An arginine on a loop, close to a leucine and a tryptophan, marks this site on a DUF488 domain-containing protein from Microbacteriaceae. More arginines and lysines lie around it, and the binder facing them is a 67-residue minibinder. All structures and binding outcomes here are computed, not measured.

Target sequence: MGTIHFSTSGAGRVPADDTGTRRLATQRREELTGIMQLHVKHVYDEATDADGFRVLVDRLWPRGLSKERARVDLWAKEVAPSAELRRAVHHEGMSWPDFSARYRDELAADGGVARVRDEIAGHAVVTLLFASHDEEHNGAVVLQELLGASE

Starting binder: QFDFDFDEFNEDGDREFLRSILEEFREEFGGPLDLRRVRERLRELYGDDDDYEEVFERVERFLRRNQ

Predicted complex (target, then binder):
Amino acid sequence: MGTIHFSTSGAGRVPADDTGTRRLATQRREELTGIMQLHVKHVYDEATDADGFRVLVDRLWPRGLSKERARVDLWAKEVAPSAELRRAVHHEGMSWPDFSARYRDELAADGGVARVRDEIAGHAVVTLLFASHDEEHNGAVVLQELLGASE
Amino acid sequence: QFDFDFDEFNEDGDREFLRSILEEFREEFGGPLDLRRVRERLRELYGDDDDYEEVFERVERFLRRNQ
Repeated sequence: MGTIHFSTSGAGRVPADDTGTRRLATQRREELTGIMQLHVKHVYDEATDADGFRVLVDRLWPRGLSKERARVDLWAKEVAPSAELRRAVHHEGMSWPDFSARYRDELAADGGVARVRDEIAGHAVVTLLFASHDEEHNGAVVLQELLGASE
Repeated sequence: QFDFDFDEFNEDGDREFLRSILEEFREEFGGPLDLRRVRERLRELYGDDDDYEEVFERVERFLRRNQ
């Protein structure tokens, strides 16, 4: 799906005379900060510099993983799926649509997505990390969608 | 012996894992940690995993040291 990029100052304006220099500076800044790539990756996969800013989306620290090996820059445990929701997935056979809807409700009630968005602002690459065994259906995938990236 | 727990058990995140699970249970239970409820909760989380007894033993040792 690719990176979302927004150019704000140069588009579709009649009184555009005022900012040749400003538009160039704004566009340069937005290309540096507005070209954010959001990735999702298993926390046990080897960390690399290509991961950029690494955000752990889990309430529990992964077993057997030291801080040095994890290289987590932000442990966003306040926005990870609640223990109750995780239990429902593991023991009640919750479907992915049900998990996704409930997790989105938890995020909306807490305002934590906005705080994460503030914490990751300015990073060209952000990688959301999960510890779940289900690599396709987990909280990091939902958070990726909410933060505005398609992958 | 147990006064070395986290320093001696600092193997690749065991200390961080134990700290995180105890904090989660303290928030969930809303009060002092009850070893029976901790054991039940761990069974719910790890019931399909051979690690259940090992995790509970580590949690129990930590709780005894920090009473």

At the start, binder helix 2 lies across target Leu60 and Trp61, while binder Asp49 and Asp51 pair with the loop arginine, Arg63. Each step makes substitutions in the best binder so far, called the parent, which is replaced only when a variant improves on it.

The first step is p.Ser20Trp/p.Glu24Ser/p.Val55Glu. In helix 2, Ser20 rests against target Leu60, Trp61 and Trp75 and hydrogen bonds to the Trp61 backbone, while binder Glu24 meets target Arg59 and Leu60. Val55 in helix 4 grazes target Arg63. The variant is predicted to bind worse. No reliable pose emerges, but tryptophan may be too large for the serine's niche, and the salt bridge to Arg59 is forfeited.

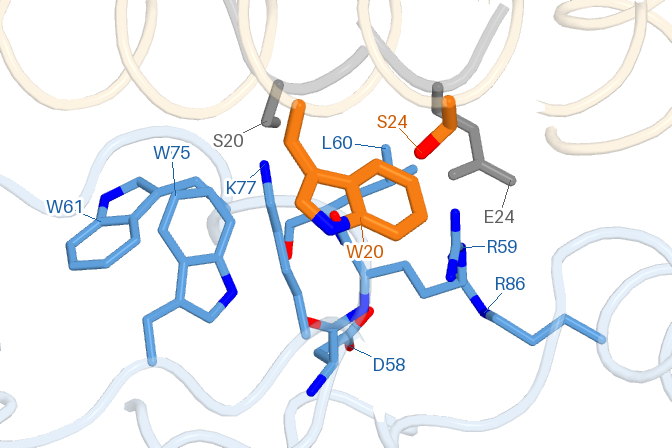
Binder p.Ser20Trp/p.Glu24Ser laid onto the parent's pose near target Arg59, Leu60, Trp61 and Trp75, with old side chains gray, new ones orange and target residues blue. Dashes in these pictures mark polar contacts in a single prediction; a bond that most other predictions lack is treated as absent in the text.

Next, p.Glu54Asp shortens a helix 4 acid that has no steady target contact. With it applied, predicted binding is enhanced, and the variant becomes the parent. Asp54 makes no lasting contact either, so the contacts do not explain the gain.

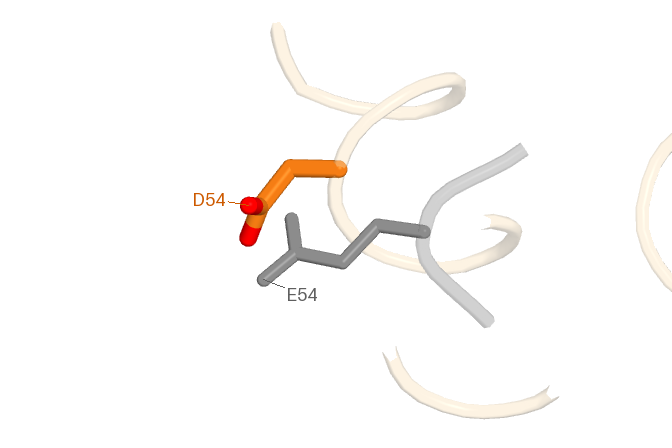
Binder p.Glu54Asp, with no target residue near enough to draw.

In p.Glu16Asp/p.Glu24Arg/p.Glu28Asp, three helix 2 acids change. Glu16 pairs with target Lys67, Glu24 with target Arg59 and Arg86, and Glu28 brushes target Arg87. The combination greatly weakens modelled binding and leaves the pose uncertain. Arg24 probably repels its former partners, and the shorter acids may lack reach.

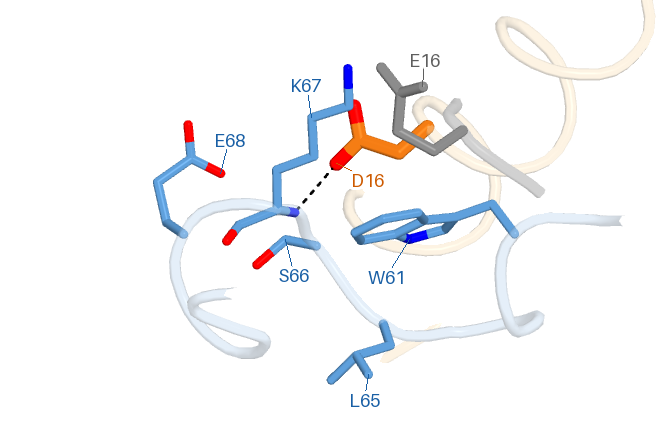
Binder p.Glu16Asp beside target Trp61 and Lys67.

The step p.Glu16Met/p.Phe17Glu/p.Glu44Asn replaces the partner of target Lys67, the ring against target Trp61 and Arg63, and a helix 3 acid against target Arg87. Judged against the parent, it confers diminished predicted binding. In a shifted pose, Met16 touches target Trp61 and Trp75, Glu17 pairs with target Arg63, and Asn44 stays on target Arg87. Binder Ile21 and Glu24 leave target Leu60, so the new salt bridge seems not to repay what is lost.

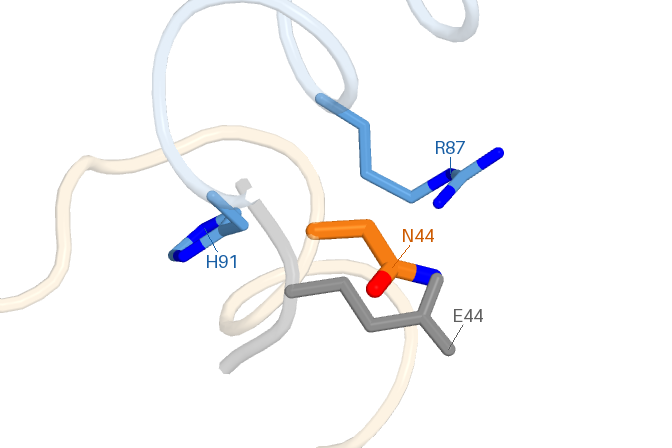
Binder p.Glu44Asn near target Arg87 and His91, with the parent laid onto the new pose.

On its own, p.Glu44Ile puts a branched hydrocarbon where the acid lies against target Arg87. If you make this substitution, computed binding goes down. Ile44 touches target Arg87 and His91, while binder Glu24 slips off target Leu60. Removing a negative charge beside an arginine may be the cost.

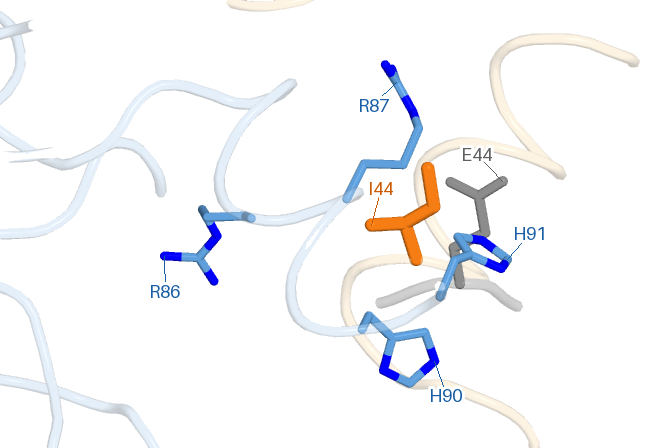
Binder p.Glu44Ile among target Arg86, Arg87, His90 and His91.

With p.Glu16Tyr/p.Phe17Leu/p.Asp51Leu, the changes fall on Glu16, paired with target Lys67, Phe17, against target Trp61 and Arg63, and the loop's Asp51, paired with that same arginine. The mutant is expected to bind far less avidly than the parent. Its placement is unresolved, though losing acids and an aromatic face together is a plausible cause.

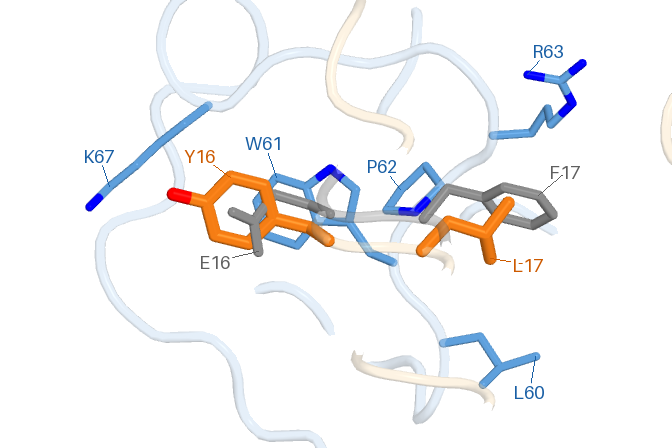
Binder p.Glu16Tyr/p.Phe17Leu near target Trp61, Arg63 and Lys67.

Another helix 2 step, p.Phe17Tyr/p.Glu27Arg/p.Glu28Lys, adds a hydroxyl to the ring on target Trp61 and Arg63 and reverses the charges beside target Arg59 and Arg87. This variant is predicted to bind far worse, with no dependable pose. Repulsion from the arginines is likely, and the tyrosine cannot be judged separately.

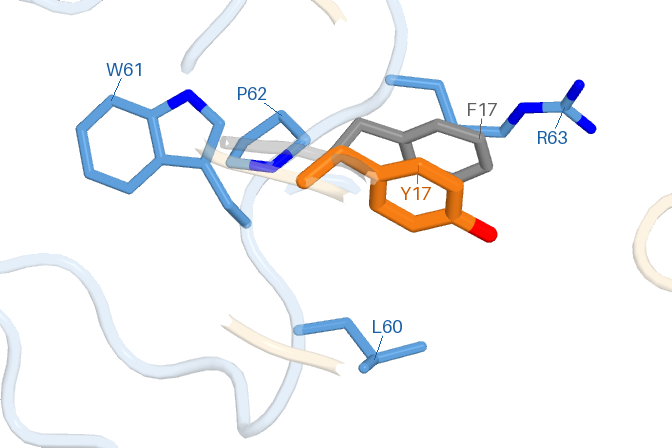
Binder p.Phe17Tyr beside target Leu60, Trp61, Pro62 and Arg63.

The step p.Phe17Trp/p.Glu44Ile/p.Leu45Met enlarges that ring and alters helix 3, where Glu44 touches target Arg87 and Leu45 skims target Leu60, Arg86 and His90. With these applied, modelled binding is greatly enhanced, and all three pass into the new parent. Trp17 lies on target Trp61 and Arg63, Ile44 reaches target His90, and Met45 makes only glancing contact. Binder Asp14 gains a salt bridge to target Arg63. The broad indole may suit the arginine's flat, charged end, and p.Glu44Ile alone is unfavorable, but no single substitution can be credited.

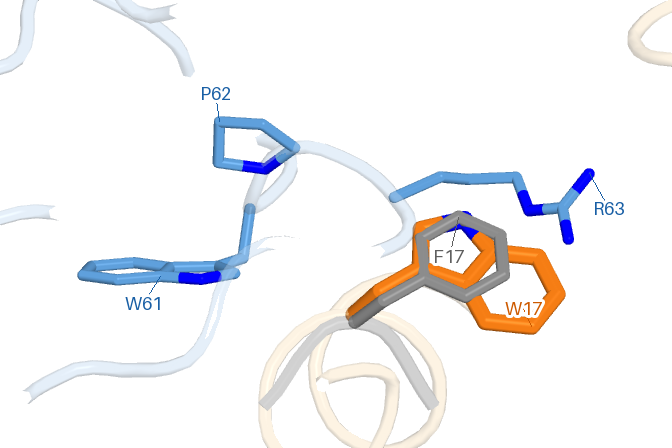
Binder p.Phe17Trp beside target Trp61, Pro62 and Arg63.

Next comes p.Trp17Leu/p.Ile21Val/p.Glu24Ala. Trp17 covers target Trp61 and Arg63, binder Ile21 and Glu24 both touch target Leu60, and Glu24 also meets target Ala83 and pairs with target Arg86. The set sharply weakens predicted binding, and no clear pose forms. Smaller side chains probably leave the target loop poorly covered.

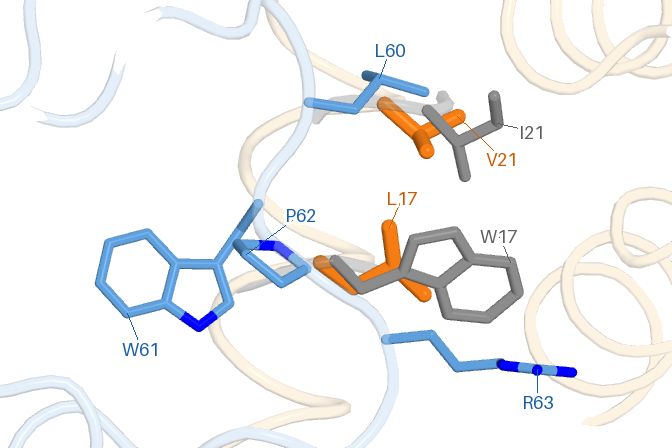
Binder p.Trp17Leu/p.Ile21Val near target Leu60, Trp61 and Arg63.

The related p.Trp17Leu/p.Glu24Ala/p.Val55Ala keeps Ile21 and instead trims Val55, which now rests on target Arg63. Against the parent, it confers much diminished computed binding. The binder shifts, with Leu17 on target Leu60 and Arg63 and both alanines scarcely in contact. Binder Asp14 and Glu28 lose their salt bridges, suggesting that central packing helps position the surrounding acids.

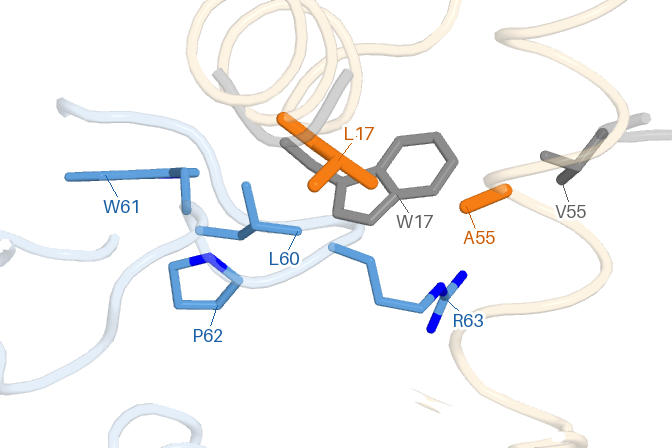
Binder p.Trp17Leu/p.Val55Ala near target Leu60, Trp61 and Arg63.

In p.Trp17Phe/p.Asp49Asn/p.Asn66Gln, the ring on target Trp61 and Arg63 reverts, a loop acid paired with Arg63 turns neutral, and a non-contacting helix 4 residue lengthens. If you make these changes, predicted binding goes down steeply. Phe17 touches only target Arg63, and neither amide holds a contact. Binder Asp54 picks up that arginine as Asp14 releases it. The smaller ring and the missing charge could both contribute.

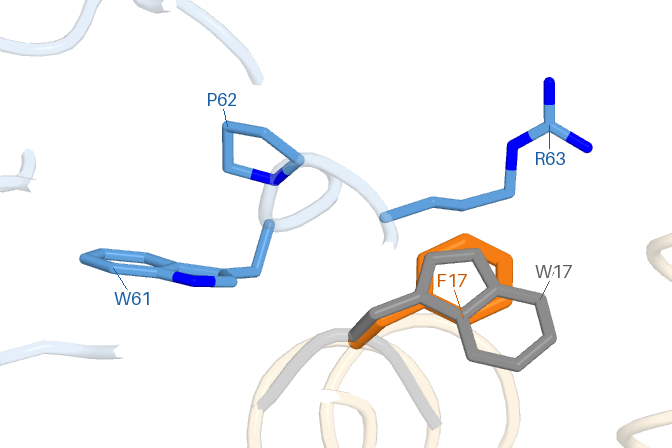
Binder p.Trp17Phe beside target Trp61, Pro62 and Arg63.

The step p.Trp17Met/p.Ser20Gln/p.Ile21Met puts flexible chains on the helix 2 face that meets target Leu60, Trp61, Arg63 and Trp75. The mutant is expected to bind much less avidly than the parent. It cannot be placed reliably, perhaps because methionine lacks the indole's flat surface and glutamine crowds the serine's niche.

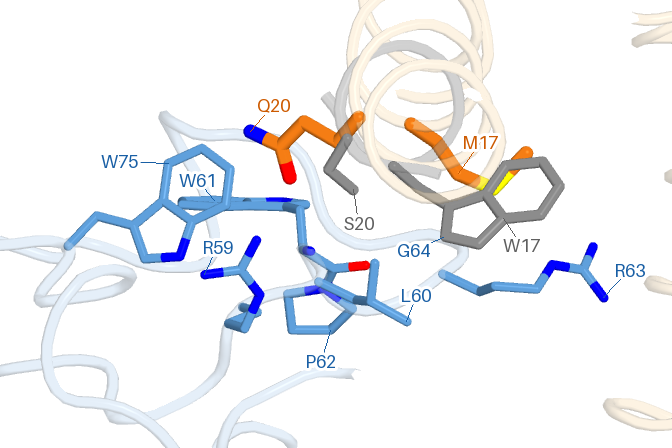
Binder p.Trp17Met/p.Ser20Gln laid onto the parent's pose near target Leu60, Trp61, Arg63 and Trp75.

Then p.Glu27Ala/p.Ile44Val/p.Tyr46Leu changes the acid paired with target Arg59 and the helix 3 residues on target His90 and Arg63. The variant binds far worse in the prediction. Ala27 has no steady partner, Val44 meets target Arg87 and forms a backbone hydrogen bond with target His91, and Leu46 hardly reaches target Arg63. Binder Glu24, Glu28 and Asp49 also lose salt bridges, so the cost appears spread across the interface.

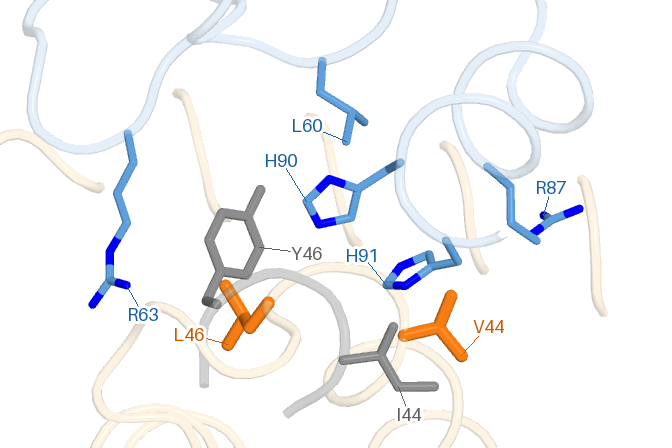
Binder p.Ile44Val/p.Tyr46Leu near target Arg63, Arg87, His90 and His91.

The substitution p.Asp14Glu lengthens an acid early in helix 2 that pairs with target Arg63 and hydrogen bonds to the backbone of target Gly64. With it applied, computed binding is greatly reduced. Glu14 keeps the salt bridge but not the hydrogen bond, the pose moves, and binder Gly13 loses its backbone bond to target Leu65. Length apparently matters here as well as charge.

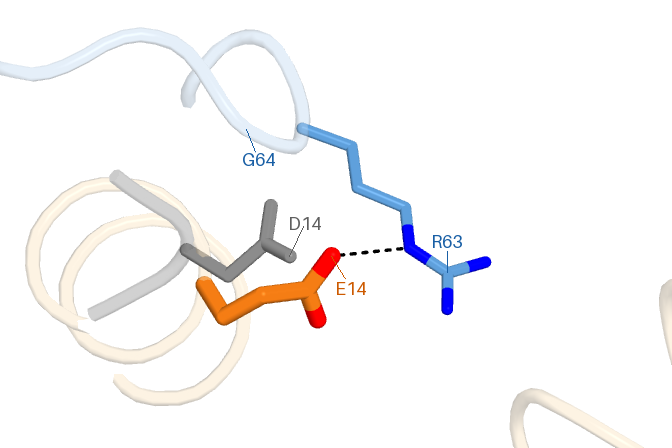
Binder p.Asp14Glu beside target Arg63 and Gly64.

In p.Asp3Glu/p.Glu28Arg/p.Met45Arg, the original Asp3 is a loop residue without a steady contact, Glu28 pairs with target Arg87, and Met45 grazes target Leu60 and Arg86. The trio severely weakens modelled binding and yields no trustworthy pose. Both new arginines would face target arginines, making repulsion the likeliest reason.

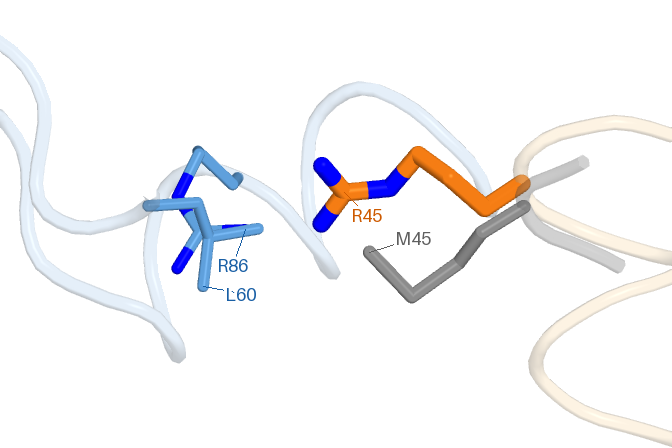
Binder p.Met45Arg laid onto the parent's pose near target Leu60 and Arg86.

The step p.Asp14Ser/p.Glu28Asp/p.Asp49Gln neutralizes Asp14 and Asp49, partners of target Arg63, and shortens the partner of target Arg87. Relative to the parent, it confers greatly diminished predicted binding. Ser14 and Asp28 hold no steady contacts, while Gln49 hydrogen bonds to target Arg63. That neutral bond probably cannot replace the lost ion pairs.

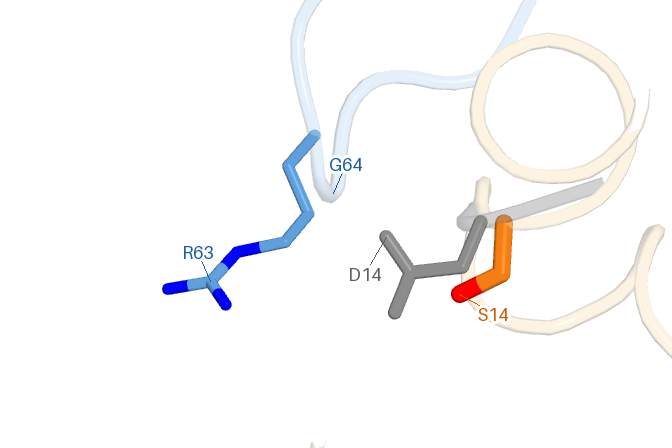
Binder p.Asp14Ser beside target Arg63 and Gly64.

In helix 1, p.Phe9Ala removes a ring with no persistent target contact. If you make it, expected binding goes down sharply. Ala9 has no such contact either, but binder Tyr46 comes off target Arg63. Phe9 may support the binder's own fold, although the interface contacts cannot establish this.

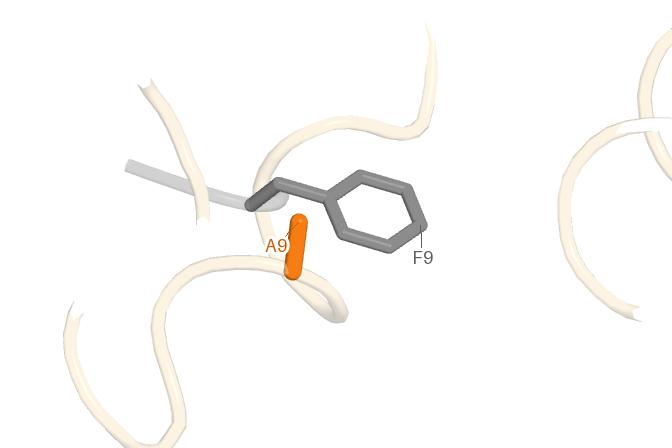
Binder p.Phe9Ala, with no target residue near enough to draw.

The substitution p.Gly13Leu adds a side chain to a loop residue whose backbone hydrogen bonds to those of target Gly64 and Leu65. The mutant is predicted to bind less avidly than the parent. Leu13 keeps the bond to Leu65 but only leans on Gly64. Binder Asp14 loses its salt bridge, and Ile44 leaves target His90. Glycine's flexibility may let this loop seat closely.

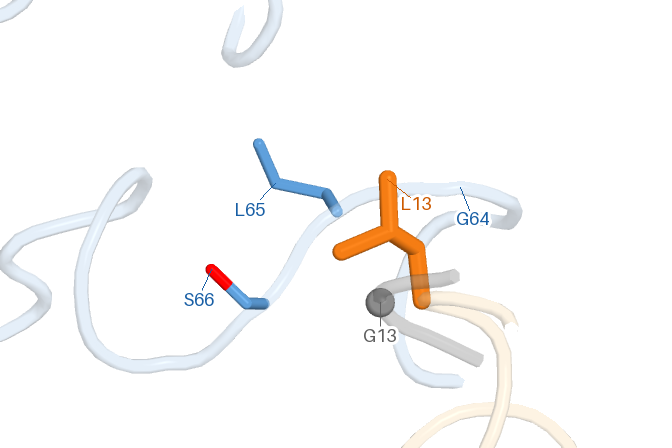
Binder p.Gly13Leu beside target Gly64, Leu65 and Ser66.

Taken alone, p.Trp17Leu replaces the indole on target Trp61 and Arg63 with a smaller aliphatic group. The variant is computed to bind far worse. Leu17 retains only Arg63, the pose shifts, and binder Gly13 and Asp14 lose bonds to the target loop. This isolates a preference for tryptophan over leucine, probably because it spans both target residues and keeps its neighbors aligned.

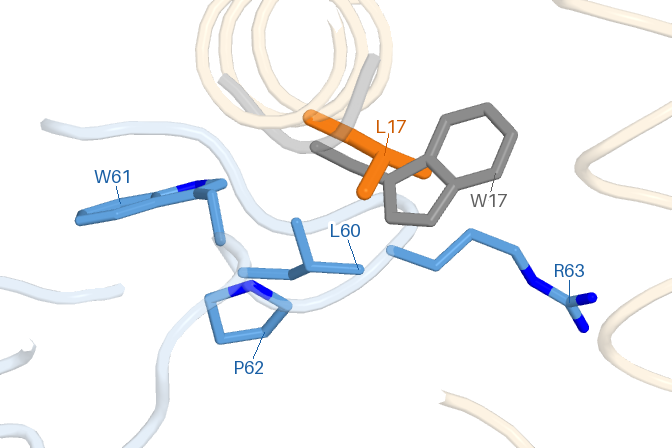
Binder p.Trp17Leu beside target Leu60, Trp61, Pro62 and Arg63.

The best design overall carries p.Phe17Trp/p.Glu44Ile/p.Leu45Met/p.Glu54Asp. It is predicted to bind far better than the start, and its interface is modelled with confidence.

Final binder: QFDFDFDEFNEDGDREWLRSILEEFREEFGGPLDLRRVRERLRIMYGDDDDYEDVFERVERFLRRNQ

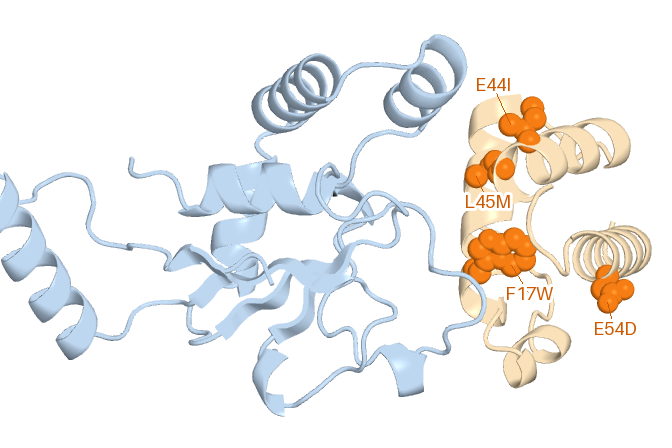
The whole final complex, with the target pale blue, the binder pale orange and side chains that differ from the start as orange spheres.

The predictions favor a close fit to the target loop from Leu60 to Leu65. On the binder, that means tryptophan at 17 across target Trp61 and Arg63, glycine at 13 for backbone pairing, and aspartate rather than glutamate at 14. A small hydrogen-bonding Ser20, a hydrophobic Ile21 on target Leu60, and Tyr46 and Val55 against target Arg63 also look worth keeping, though each is changed only in combinations.

Around this center, the predictions favor acids: binder Asp49 and Asp51 for target Arg63, and binder Glu23, Glu24, Glu27 and Glu28 for target Lys77, Arg86, Arg59 and Arg87 respectively. Binder Ile44 depends on context, being part of a gain only alongside Trp17 and Met45, while Phe9 and Asp54 are preferred despite having no steady target contact in the best design. The predictions argue against new positive charges facing the target's arginines, bulk at position 20 and a smaller side chain at 17.